The target is bacterial orotate phosphoribosyltransferase.

Target sequence: MELIPSQEEILKLLRQTGALREGNFAYPNGLHSDQFLQIPLAFRYFQHAKMLSVALSRKVRANPEIRANIDKLSIFTPAVGGLPVAFGVCEALRAYEVYWAERQNADEPLQLRQFFDIDPGEKVLLVDDILRTGAKLLELKKMVEDAGAEVVGIAVIVAQPAPDCPDFSPIPIYSLATLDPLYMFDASKHSLKYPDQPVEIIRA

Starting minibinder sequence: GVTREELIALWRRFWAMYENVGADREDLNEAYSELVRAMREYREQNGISLEEAIAIIAGDEDYDIDDVEEIFFDDEDFEEAAQ

Structure prediction before any mutation:
Amino acid sequence: MELIPSQEEILKLLRQTGALREGNFAYPNGLHSDQFLQIPLAFRYFQHAKMLSVALSRKVRANPEIRANIDKLSIFTPAVGGLPVAFGVCEALRAYEVYWAERQNADEPLQLRQFFDIDPGEKVLLVDDILRTGAKLLELKKMVEDAGAEVVGIAVIVAQPAPDCPDFSPIPIYSLATLDPLYMFDASKHSLKYPDQPVEIIRA
Amino acid sequence: GVTREELIALWRRFWAMYENVGADREDLNEAYSELVRAMREYREQNGISLEEAIAIIAGDEDYDIDDVEEIFFDDEDFEEAAQ
């Protein structure tokens, strides 16, 4: 009997669904890695999306300050990857609302979708599928604070912080699994880990 | 069997771990498992419902009945989705 699945169980599910893969992957920045992670490949199965959302919500609800304000808690996420997690967690928490920021291109700043508002005094949970650089979450945090609202937590399915990921303290970060930083390398200078396998091209 | 005092003590131990951000996940799940088994045994021995046993735990002035209920509710929607 488990209240929250172990990290091993979470990672096993991510591998079984193909969300977490080992291989040779070429990324848009021109670098390679032996690992690929895409949470939507797990979340496409509603049974898994529900289990993961409930598990994450149980970690968030353990915080008494968040628990006391759930009926007024807003959930804010960057589209598109964070949207399924945001709605799943909102349903599991029975929180107040979900809204999101979006952009046309990765090199553009995120903006609130037209006609969404952040009201002064809101308590906001930031949600995404993966934490790596923290750049998107930092943009969202600024939007919340500029509106006079408060970020009370950050929740992600997998935390894989880069060495230069911002320190979000004192904001708590909730995750179901933590991975070592993604190892990126220049394939012209380093050998592929799986030389007998094709290189998969990762699109932006 | 499991006494009322033993059930409440298991709940207090579990809840302290649950609210502690630094608590080990395996320890939390073990405390949860022990609590759930004790709850089932206590209810069977005393012929009372889950709702009645929740009220006994929450009758300790430190606990909100809604918080206790949330811990003992199964994921019924999850089981339905698995069909």

All structures and outcomes here are computational predictions, not laboratory measurements.

How does Trp15Arg + Asp75Glu, in binder helices 1 and 4, compare with the starting sequence?

Result: The mutant is strongly disfavored by the calculation, and no reliable binding pose emerges. Trp15 lies against target Arg67 in the parent, while Asp75 only grazes target Arg58. Replacing the aromatic ring with a positive charge beside Arg67 could cause repulsion, though neither mutation is tested alone.

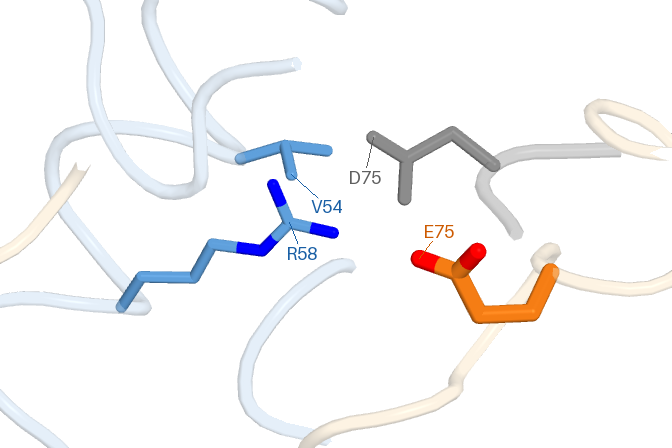
Asp75Glu laid onto the parent's pose near target Val54 and Arg58, with the old side chain gray, the new one orange and target residues blue. Dashes in these pictures mark polar contacts in a single prediction; only those that persist from model to model count as bonds in the text.

What does Phe14Tyr + Arg25His do in helices 1 and 2?

Result: Predicted affinity falls steeply, again without a dependable pose. In the parent, Phe14 packs against target Leu3, and Arg25 hydrogen-bonds to the backbone of target Pro5 and Leu176. A hydroxyl may suit the nonpolar contact poorly, or histidine may fit badly; the two cannot be separated.

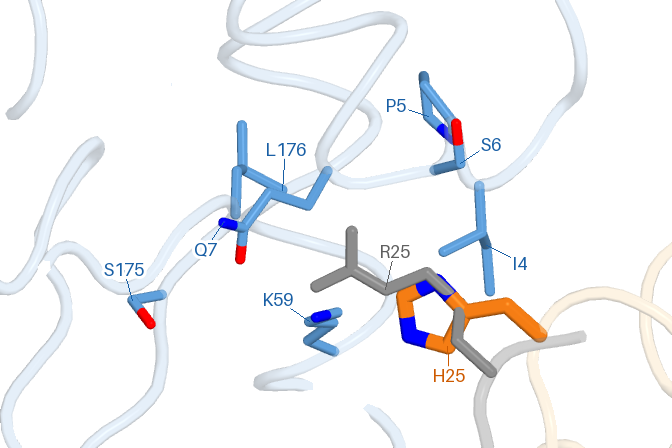
Arg25His with nearby target residues, including Pro5, Ser6, Lys59 and Leu176.

What happens with Glu26Asp + Glu70Tyr, in helices 2 and 4?

Result: Computed binding goes up, and this mutant becomes the parent sequence. Glu70 gives up salt bridges to target Arg61 and Arg94, but Tyr70 packs against target Arg58 and Arg61 and hydrogen-bonds to Ser57. Binder Glu69 now pairs with Arg94. Asp26 only brushes target Ser6, so the ring lying along the arginines is the likelier, though unproven, cause.

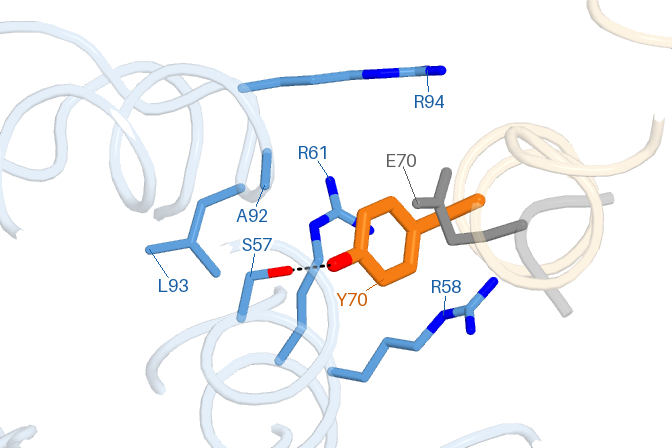
Glu70Tyr with target residues including Ser57, Arg58, Arg61 and Arg94.

How does Ser33Glu, in helix 2, fare?

Result: This is expected to be a much weaker binder. Ser33 grazes target Met1, and Glu33 adds only a faint contact with Glu2. Meanwhile, binder Arg25 trades its two backbone hydrogen bonds for a salt bridge to target Glu2. That rearrangement may matter more than the glutamate's own contacts.

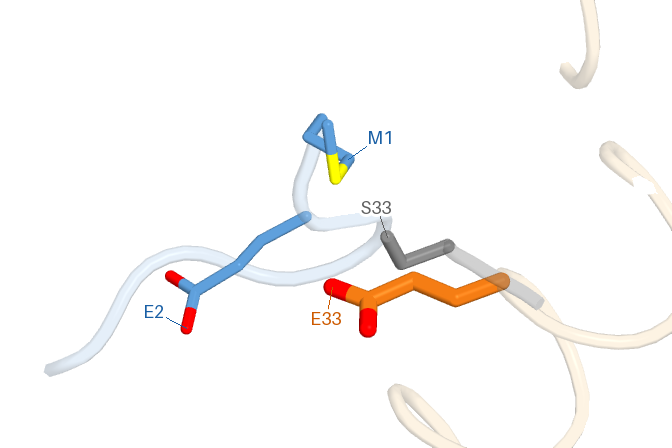
Ser33Glu beside target Met1 and Glu2.

What is the effect of Leu28Trp, also in helix 2?

Result: The mutation is predicted to be very harmful, leaving no trustworthy pose. Leu28 is one of several binder side chains gathered around Leu3 in the target's N-terminal loop. Tryptophan is also hydrophobic, but probably too bulky for this shared space.

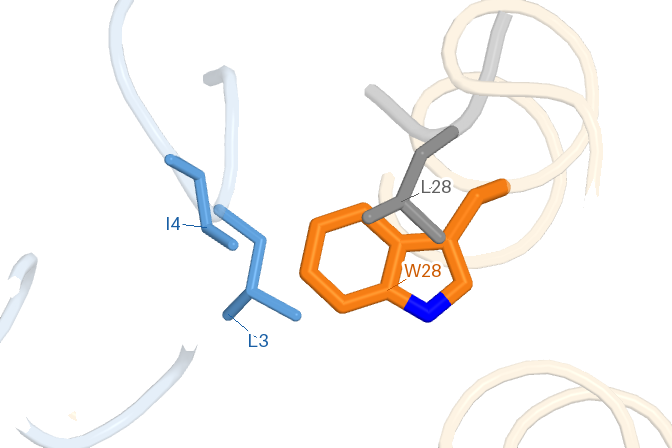
Leu28Trp beside target Leu3 and Ile4.

How does Tyr18Met, in helix 1, compare with the parent?

Result: Computed binding drops sharply, and the mutant cannot be placed reliably. Tyr18 bridges two parts of the target, touching Leu3 in the loop and Arg61 and Ala62 in a helix, while hydrogen-bonding to the backbone of Arg58 and Ala62. Methionine has neither the ring nor the hydroxyl, which plausibly explains the loss.

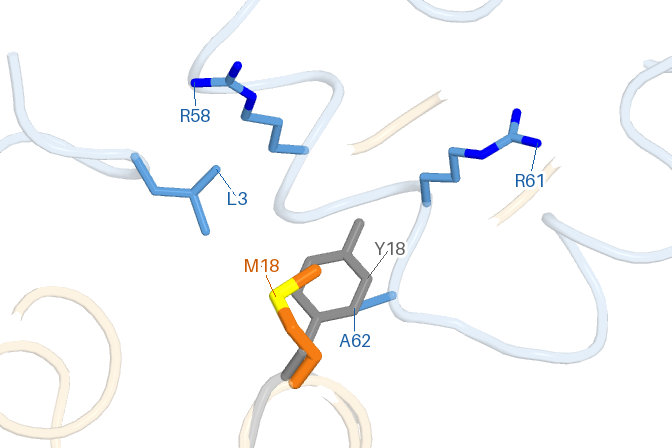
Tyr18Met among target Leu3, Arg58, Arg61 and Ala62.

What does Asp75Val do in helix 4?

Result: The calculation favors it, and it is carried forward. Asp75 has no stable target contact, and Val75 only brushes target Met1. Nearby, binder Tyr70 gains packing against target Ala92 and Arg94, and the backbone of binder Ile71 hydrogen-bonds to target Arg58. The benefit may therefore be indirect, through how helix 4 settles.

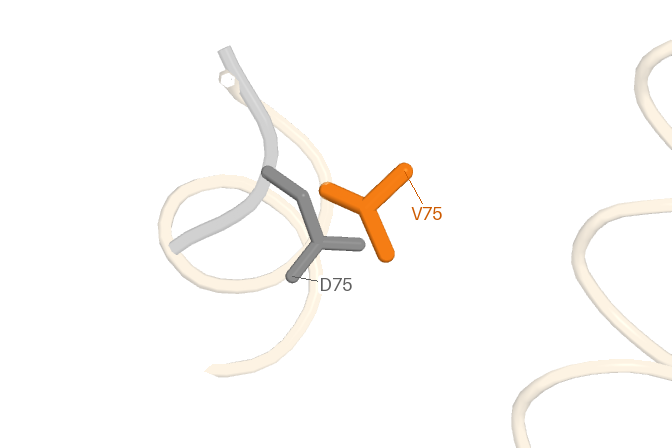
Asp75Val, with no target residue close enough to be drawn.

What follows from Arg25Ile + Phe78Tyr, in helices 2 and 4?

Result: Predicted affinity rises, making this the new parent sequence. Ile25 gives up the arginine's backbone hydrogen bonds and only skims target Ile4, Pro5, Ser6 and Lys59, but it also removes a positive charge next to Lys59. Tyr78 rests on target Met1, as Phe78 does in the parent. Relief of repulsion could be the reason, though neither mutation is isolated.

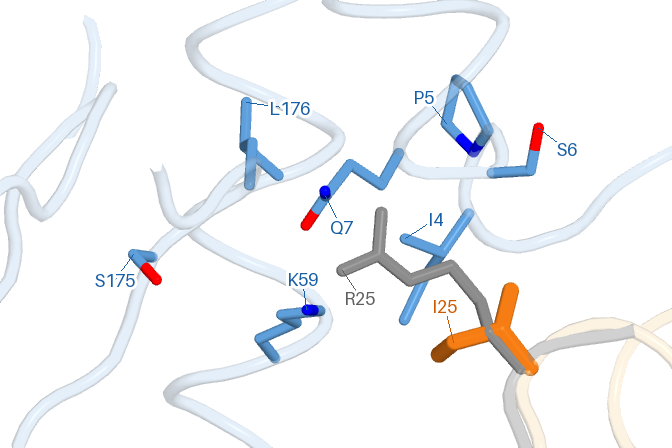
Arg25Ile with target residues including Ile4, Pro5, Ser6 and Lys59.

How does Phe73Glu, in helix 4, fare?

Result: The mutant is expected to be a weaker binder. Phe73 packs against target Val54, whereas Glu73 forms a salt bridge with target Arg94. Binder Tyr70 also switches its hydrogen bond from the backbone of target Ala92 to Ser57. The new charge pair apparently does not repay the lost hydrophobic contact.

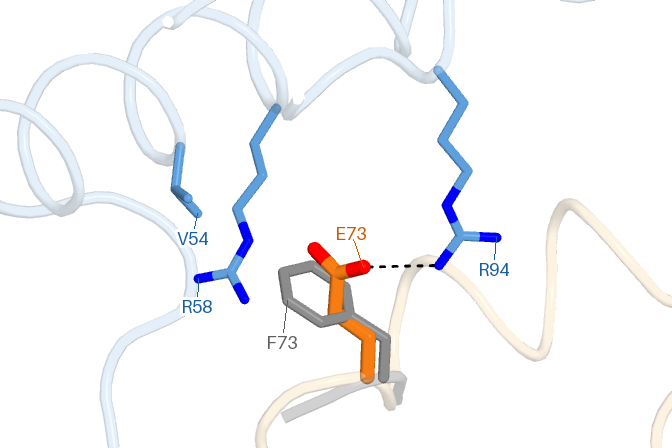
Phe73Glu near target Val54, Arg58 and Arg94.

What happens with Asp66Glu + Phe73Glu, both in helix 4?

Result: Computed binding goes down. Asp66 makes no lasting contact, and the longer Glu66 scarcely reaches target Arg61. Glu73 again exchanges target Val54 for Arg94, and Tyr70 again loses its bond to target Ala92, so position 73 probably accounts for the decline.

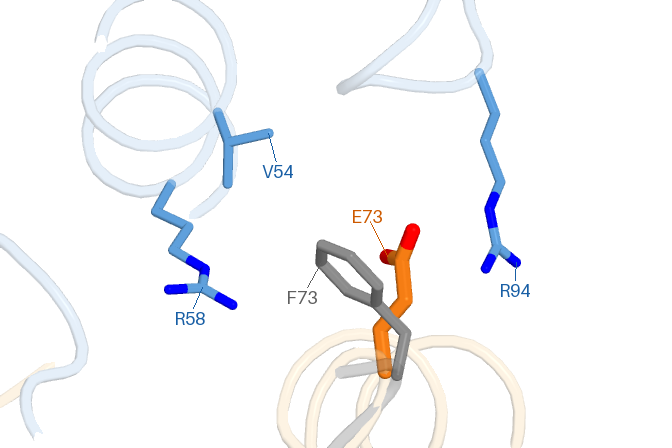
Phe73Glu in the mutant with Asp66Glu, near target Val54, Arg58 and Arg94.

What is the effect of Phe14Val + Phe73Met, in helices 1 and 4?

Result: The pair is disfavored by the calculation. Met73 preserves the contact with target Val54, but the small Val14 no longer holds target Leu3, and binder Tyr18 loses its packing on target Arg61. Thinner cover around Leu3 is a reasonable explanation, although methionine may also be an imperfect substitute for the ring.

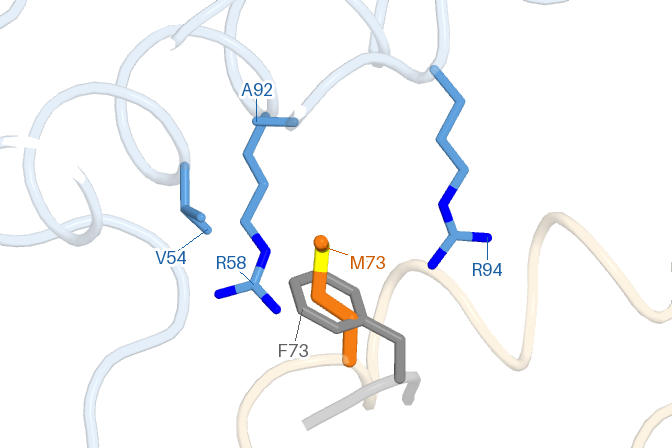
Phe73Met near target Val54, Arg58, Ala92 and Arg94.

How does Ile65Pro + Phe73Glu, in helix 4, compare with the parent?

Result: Predicted affinity falls. Neither isoleucine nor proline at position 65 engages the target, and Glu73 once more leaves target Val54 to pair with Arg94. Proline can disturb a helix, but Phe73Glu alone is already unfavorable.

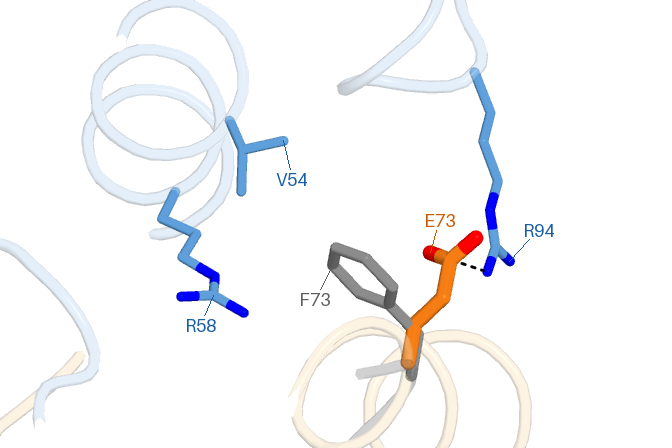
Phe73Glu in the mutant with Ile65Pro, near target Val54, Arg58 and Arg94.

What does Val21Gln do in the loop after helix 1?

Result: The mutation is predicted to be harmless but no help, and it is not kept. Val21 has no consistent target contact, and Gln21 just reaches target Asn63 and Tyr174, presumably too lightly to matter.

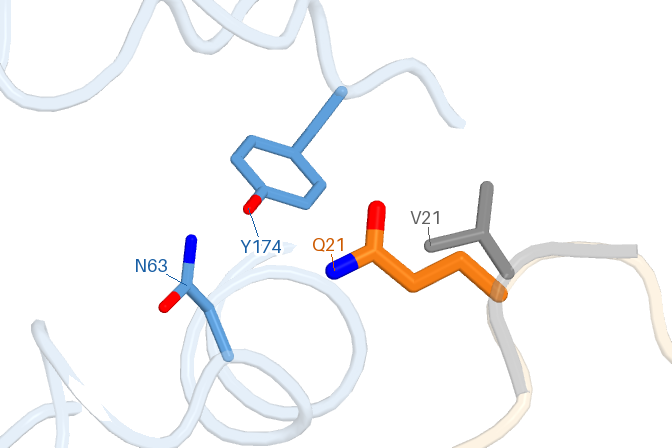
Val21Gln near target Asn63 and Tyr174.

How does Glu30Ala, in helix 2, fare?

Result: Computed binding is essentially unchanged, and the parent sequence stays. Neither side chain holds the target, so this charge appears dispensable. Binder Tyr70 picks up packing against target Ala92 without evident benefit.

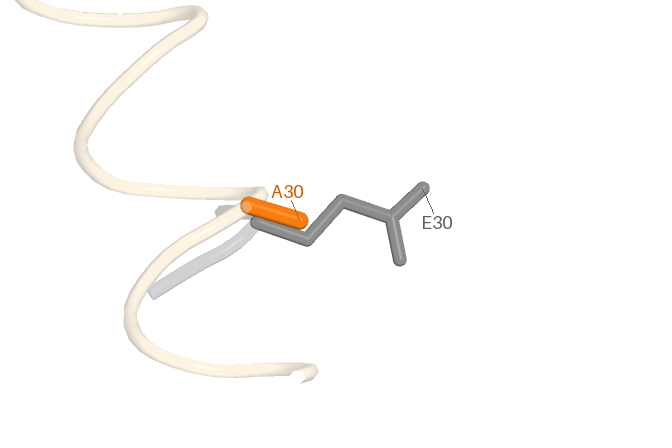
Glu30Ala, with no target residue close enough to be drawn.

What happens with Ser33Glu + Ala82Leu, in helices 2 and 4?

Result: Predicted affinity holds about level, and the pair is not adopted. Ser33 hydrogen-bonds to the backbone of target Met1, while Glu33 packs against that residue instead. Position 82 makes no stable contact either way. Ser33Glu may be tolerated now because Arg25, which shifts in the earlier mutant, is gone, but other positions differ too.

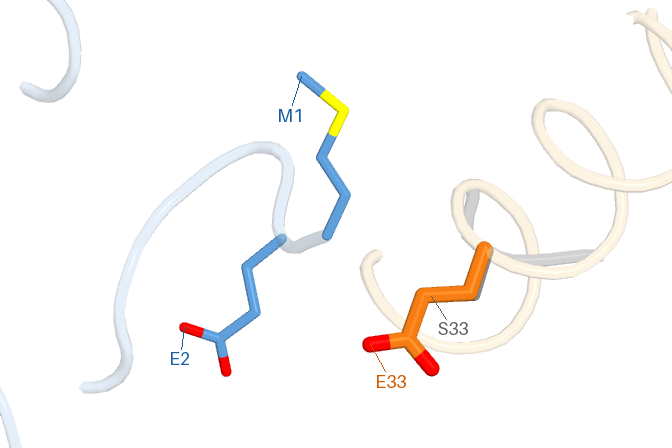
Ser33Glu in the mutant with Ala82Leu, beside target Met1 and Glu2.

What is the effect of Tyr18Asn + Tyr32Leu, in helices 1 and 2?

Result: The mutant is expected to bind far more weakly. Asn18 keeps only a trace of contact with target Ala62, losing the tyrosine's packing and hydrogen bonds. Tyr32 covers target Met1, Glu2 and Leu3, whereas Leu32 meets Leu3 and Ile4. The binder shifts, and its Phe14 and Leu28 come off Leu3. The loss agrees with Tyr18Met, though position 32 may contribute.

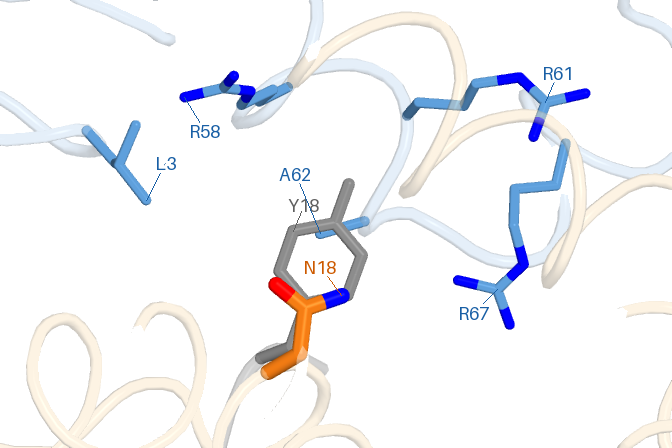
Tyr18Asn among target Leu3, Arg58, Arg61, Ala62 and Arg67.

The best design carries Arg25Ile + Glu26Asp + Glu70Tyr + Asp75Val + Phe78Tyr and is predicted to bind far better than the start, with a confidently modelled interface.

Final sequence: GVTREELIALWRRFWAMYENVGADIDDLNEAYSELVRAMREYREQNGISLEEAIAIIAGDEDYDIDDVEYIFFDVEDYEEAAQ

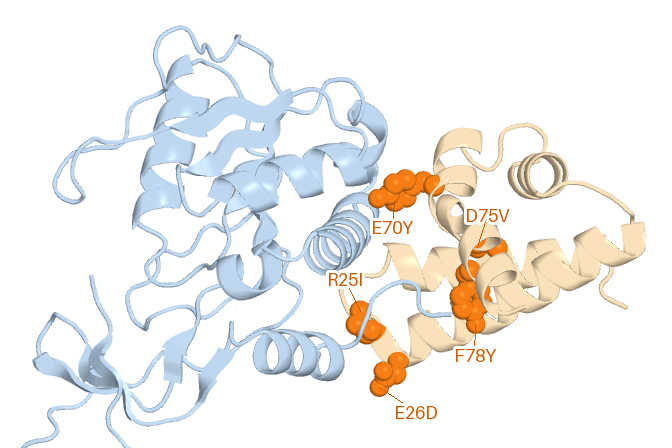
The final complex, with the target pale blue, the binder pale orange and side chains that differ from the start as orange spheres.

The predictions favor a binder that wraps the target's N-terminal loop in well-fitted hydrophobic side chains. Binder Phe14, Tyr18, Leu28 and Tyr32 surround target Leu3, Asn29 hydrogen-bonds to the loop's backbone, and Val75 and Tyr78 cover Met1. Tyr18 appears especially valuable, since it also anchors to the target's Arg58 to Ala62 stretch.

On the target's arginine-rich face, the predictions favor aromatic packing supported by acidic partners. Binder Trp15 lies on Arg67, Tyr70 on Arg58 and Arg61, and Phe73 on Val54, while binder Glu19, Asp67, Glu69 and Asp74 supply salt bridges.

The calculations argue against replacing Tyr18, enlarging Leu28 to tryptophan, or trading the hydrophobic contact at position 73 for a salt bridge. Less certainly, because the evidence comes from paired mutations, they discourage shrinking Phe14 or placing positive charge at binder positions 15 and 25, next to target Arg67 and Lys59.